Engineer: The target is the bacterial Clp protease adapter protein ClpS: MPDDTPTQRQEDDTEFESELPTVVAPKVALVFHDDPETPADFVLHLLERFCGQDETRAREIVRRLADKGQAVAGEFNQAVGRIKLGQVQEAARGKYPFRATLEPLD

The starting nanobody, numbered sequentially along its chain, is: DVQLQESGGGLVQAGGSLRLSCAASGSVTFGYTSGWWRQAPGKEREFVARINFFGDTELADSVKGRFTISIDSAENTLALQMNRLKPEDTAVYYCFARSVDDYWGQGTQVTVSS

Analyst: All structures and outcomes here come from computation, not from experiment.

Engineer: What does S99V do in the binder's CDR3?

Analyst: S99 hydrogen bonds to target D41 and, through its backbone, to target R59. Computed binding stays about level, so the template is unchanged. Valine keeps the backbone bond and rests against D41, perhaps making up for the lost hydroxyl.

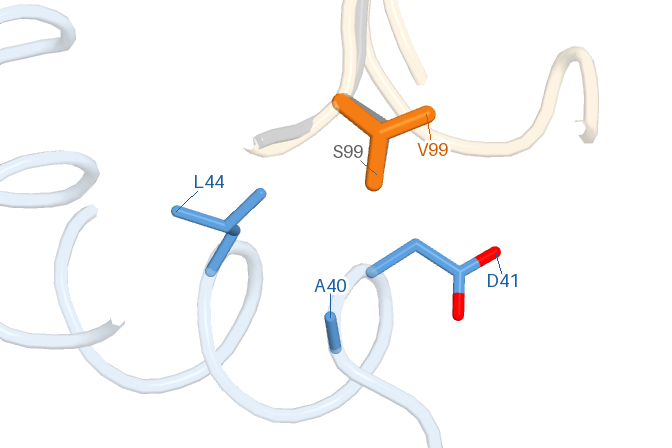
S99V is shown with the old side chain gray, the new one orange, and target A40, D41 and L44 blue. Each close-up shows one of several predicted models, with close polar atoms joined by dashes; only those that persist from model to model count as bonds in the text.

Engineer: And D102T, in the same loop?

Analyst: D102 forms a salt bridge with target R59. Computed binding goes down. The variant cannot be placed reliably, but losing the negative charge is a likely cause.

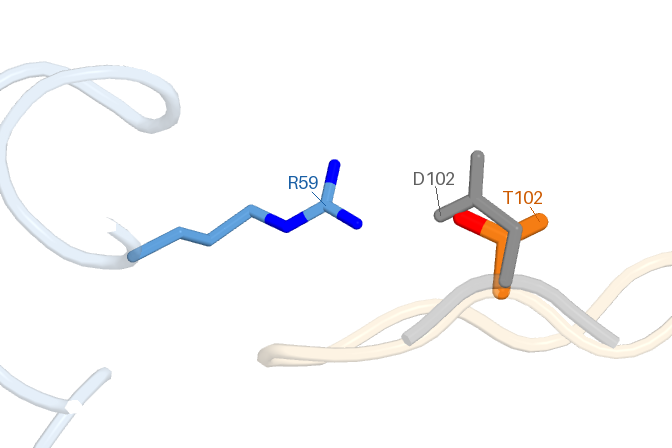
D102T is overlaid on the template's pose beside target R59.

Engineer: What about T33S in CDR1?

Analyst: T33 hydrogen bonds to target E55. This change lowers computed binding and leaves the pose uncertain. Serine still has a hydroxyl, so threonine's methyl group may help orient the bond or shape the loop.

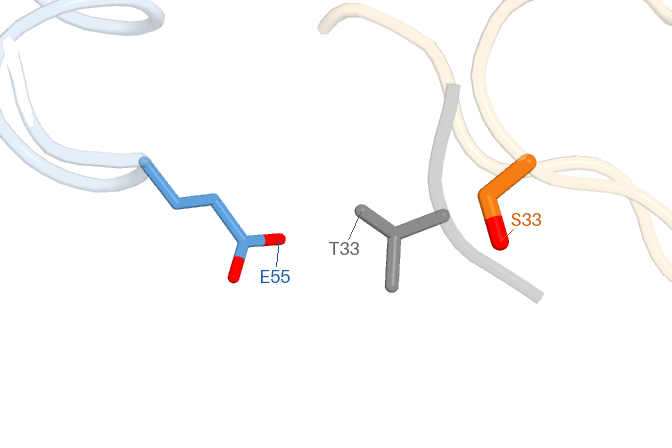
T33S is shown with target E55.

Engineer: How does T29I/Y32Q fare?

Analyst: In CDR1, T29 hydrogen bonds to target D41, while Y32 lies against target L44, E48 and E55 and hydrogen bonds to E48. Computed binding drops, and no dependable pose emerges. The loss of threonine's hydroxyl, the aromatic ring or both could be responsible.

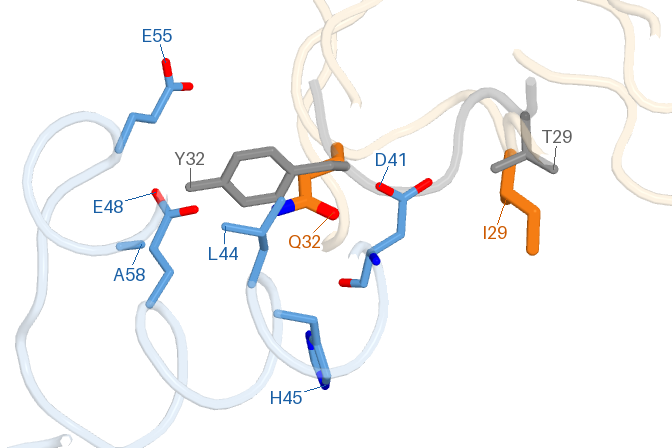
T29I/Y32Q is overlaid on the template's pose with target D41, L44, H45, E48, E55 and A58.

Engineer: What happens with R98I in CDR3?

Analyst: R98 makes a salt bridge with target E55 and leans on target R59, despite their like charges. Computed binding goes down. The new contacts are unclear, but losing the bridge probably costs more than removing the repulsion saves.

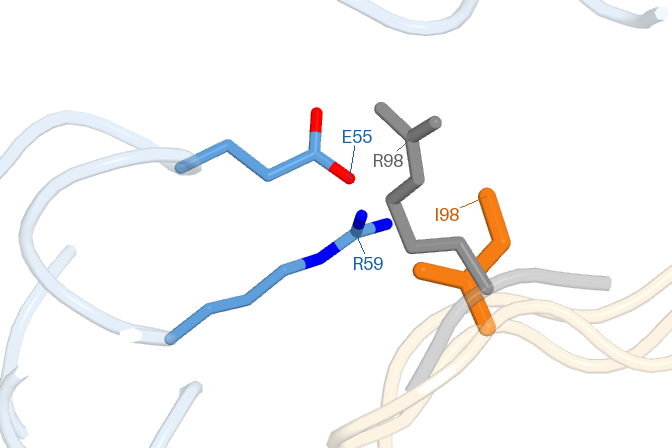
R98I is shown with target E55 and R59.

Engineer: And N52R in CDR2?

Analyst: N52 has no consistent contact with the target. Computed binding goes up, and this variant becomes the template. R52 forms salt bridges with target E48 and E55, so the gain likely comes from a long, positive side chain reaching that acidic patch. Binder F53 also gains contact with target E48, and binder R98 packs against E55, while binder D101 loses its salt bridge to target R63.

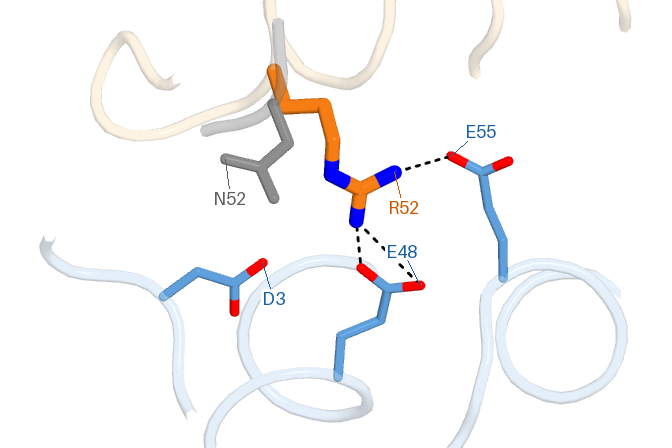
N52R is shown with target D3, E48 and E55.

Engineer: What does R52Y/F53S do to that template?

Analyst: Binder R52 pairs with target E48 and E55, and its neighbour F53 rests on target H45 and E48. Computed binding falls sharply, with no trustworthy pose. A positive charge and the ring at 53 disappear together, and either loss could matter.

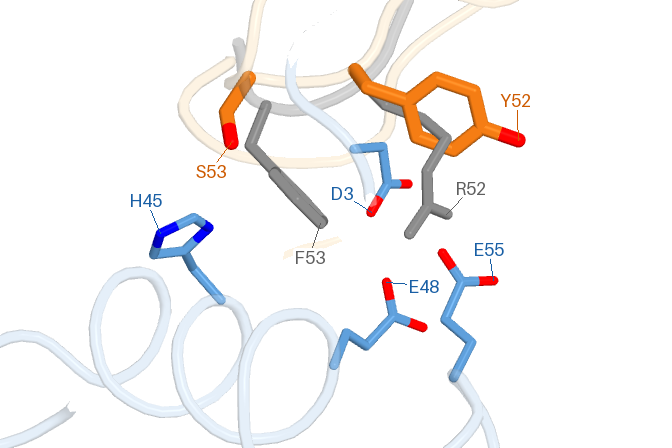
R52Y/F53S is overlaid on the template's pose with target D3, H45, E48 and E55.

Engineer: How about T29V?

Analyst: Binder T29 offers its hydroxyl to target D41. With valine, computed binding goes down. The pose is unresolved, but valine nearly matches threonine in shape, which points to the missing hydrogen bond.

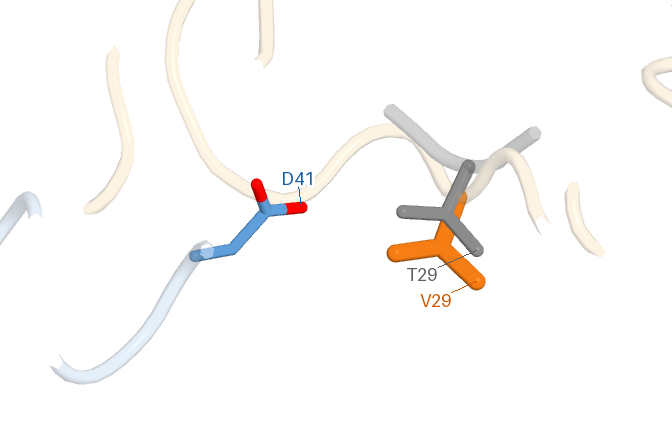
T29V is shown with target D41.

Engineer: And T29N/F53N?

Analyst: These replace the binder's hydrogen bond donor to target D41 and its ring against target H45 and E48. There is a large drop in computed binding, and the contacts cannot be assigned. Asparagine may have unsuitable geometry at 29 or too little packing surface at 53; this variant cannot separate the two.

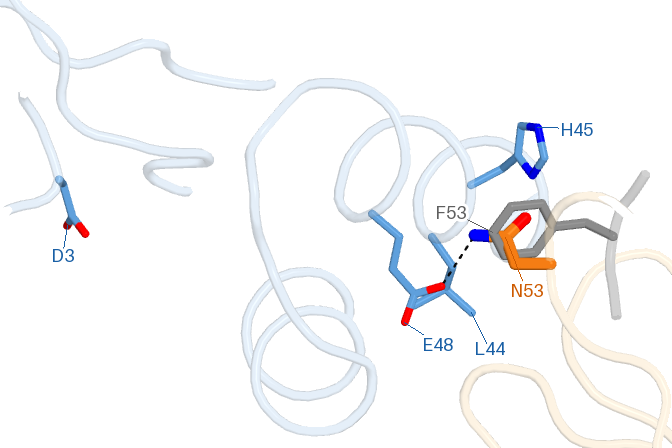
F53N is shown with target D3, L44, H45 and E48.

Engineer: What comes of F53H/D56N?

Analyst: F53 sits against target H45 and E48, whereas D56, also in CDR2, has no stable target partner. Computed binding goes far down, without a reliable pose. Histidine may be too polar to replace phenylalanine, though removing the charge at 56 could contribute.

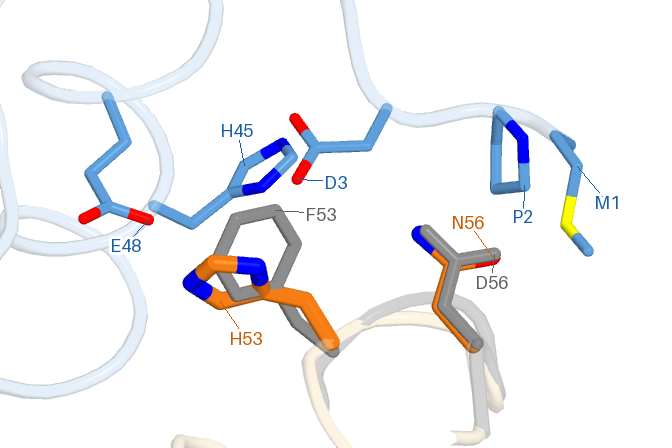
F53H/D56N is overlaid on the template's pose with target M1, P2, D3, H45 and E48.

Engineer: What about D56E alone?

Analyst: Binder D56 makes no lasting target contact. Computed binding is essentially unchanged, and the template keeps aspartate. Glutamate finds no steady partner either and retains the charge, which may explain the tolerance. Elsewhere, binder G31 gains a backbone hydrogen bond to target D41, and binder F53 loses contact with target E48.

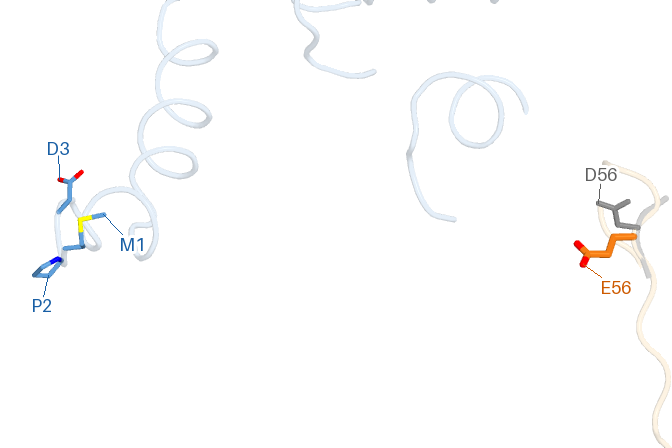
D56E is shown with target M1, P2 and D3.

Engineer: How does R98I behave with R52 present?

Analyst: Binder R98 now lies against target E55 and R59, still forming its salt bridge to E55. Computed binding goes down here too. No pose is dependable, but the result suggests that binder R52 cannot stand in for R98, although both reach E55.

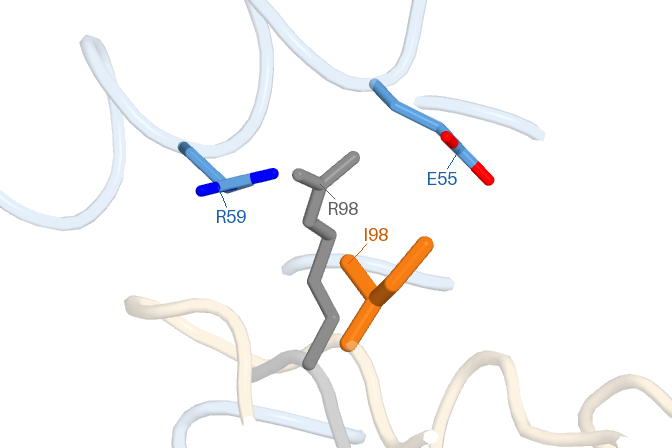
R98I is shown beside target E55 and R59.

Engineer: And T29L?

Analyst: This removes the binder threonine's hydrogen bond to target D41. Computed binding drops steeply, and the placement is uncertain. Leucine cannot make that bond, and its extra bulk may explain why it fares worse than valine.

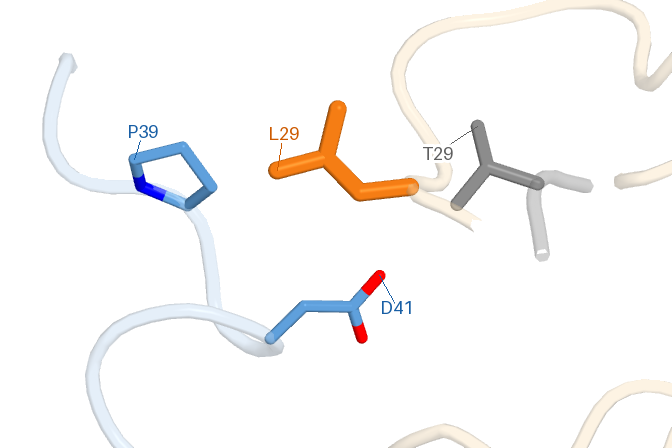
T29L is shown with target P39 and D41.

Engineer: What does D102N do?

Analyst: Binder D102 pairs with the positive charge of target R59. Computed binding goes down by a wide margin, with no clear pose. Asparagine keeps roughly the size but is neutral, like the earlier threonine, so charge appears to be what this position needs.

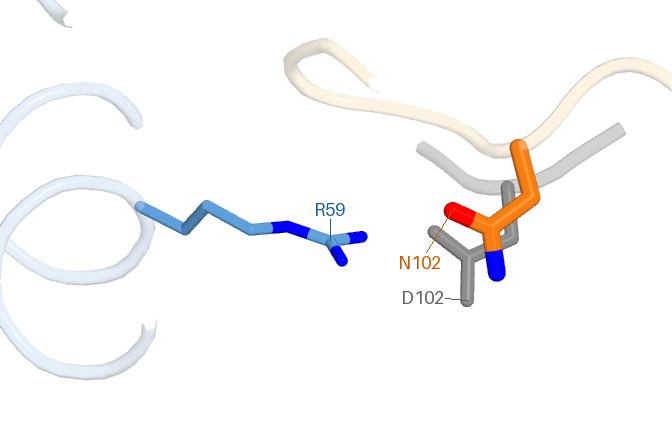
D102N is shown with target R59.

Engineer: How about F54D/S99V?

Analyst: F54 in CDR2 rests on target H45 and R49, and binder S99 hydrogen bonds to target D41 and, by its backbone, R59. Computed binding goes up greatly, making this the template. D54 only grazes R49, while V99 packs against D41 and keeps the backbone bond. Binder G31 gains a backbone hydrogen bond to H45, and binder Y32 loses a contact with D41.

S99V alone made little difference on the starting design, which suggests a role for F54D or for the combination. An acid may suit the surroundings of the basic R49, but so faint a contact does not explain so large a gain.

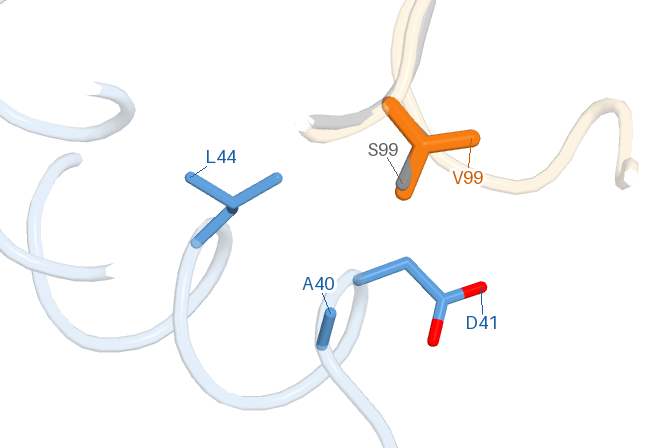
S99V is shown with target A40, D41 and L44.

Engineer: And F53S on this template?

Analyst: Binder F53 still lies against target H45 and E48. Computed binding falls heavily. The variant has no reliable pose, but this change stands alone, and serine is probably too small and polar to replace the ring's packing.

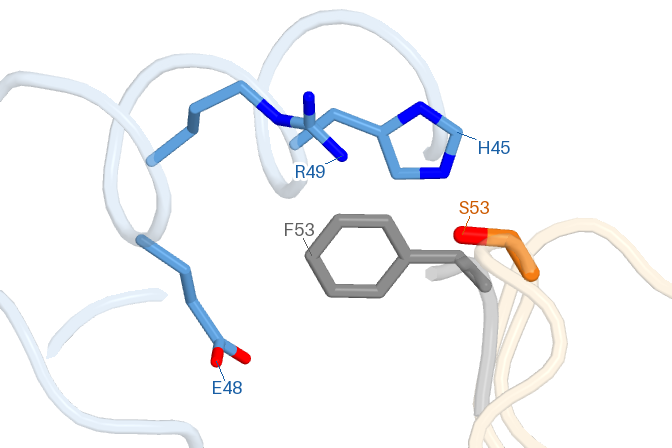
F53S is overlaid on the template's pose with target H45, E48 and R49.

Engineer: Which design comes out best overall?

Analyst: The one carrying N52R/F54D/S99V. Its computed binding is far above that of the start, and its interface is predicted with moderate confidence. Its sequence is: DVQLQESGGGLVQAGGSLRLSCAASGSVTFGYTSGWWRQAPGKEREFVARIRFDGDTELADSVKGRFTISIDSAENTLALQMNRLKPEDTAVYYCFARVVDDYWGQGTQVTVSS

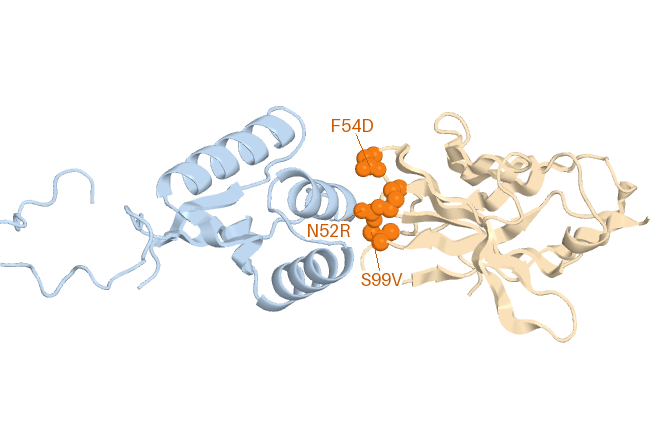
The final complex is shown with the target pale blue, the binder pale orange, and the side chains changed by N52R/F54D/S99V as orange spheres.

Engineer: What does this target want from a binder?

Analyst: The predictions favor matching the charges on a helical surface of ClpS. Its acidic E48 and E55 are met by binder arginines at 52 and 98, with hydrogen bonds from binder Y32 and T33. Its basic R59 is met by an acid at binder position 102.

Packing surrounds those pairs. Binder F53 covers target H45 and E48, and binder Y32 lies across target L44, E48, E55 and R59. Binder V100, never varied, sits against target V62 and R63, with backbone hydrogen bonds to R59 and R63. Aspartate at binder position 54 and valine at 99 are favored together. Threonine is preferred at 29, since every variant replacing it lowers computed binding, although its bond to target D41 is not among the final design's predicted contacts.

The predictions argue against neutralizing binder D102, trading R98 for isoleucine, trimming T33 to serine, putting a hydrophobic side chain at 29, or replacing F53 with a small polar residue.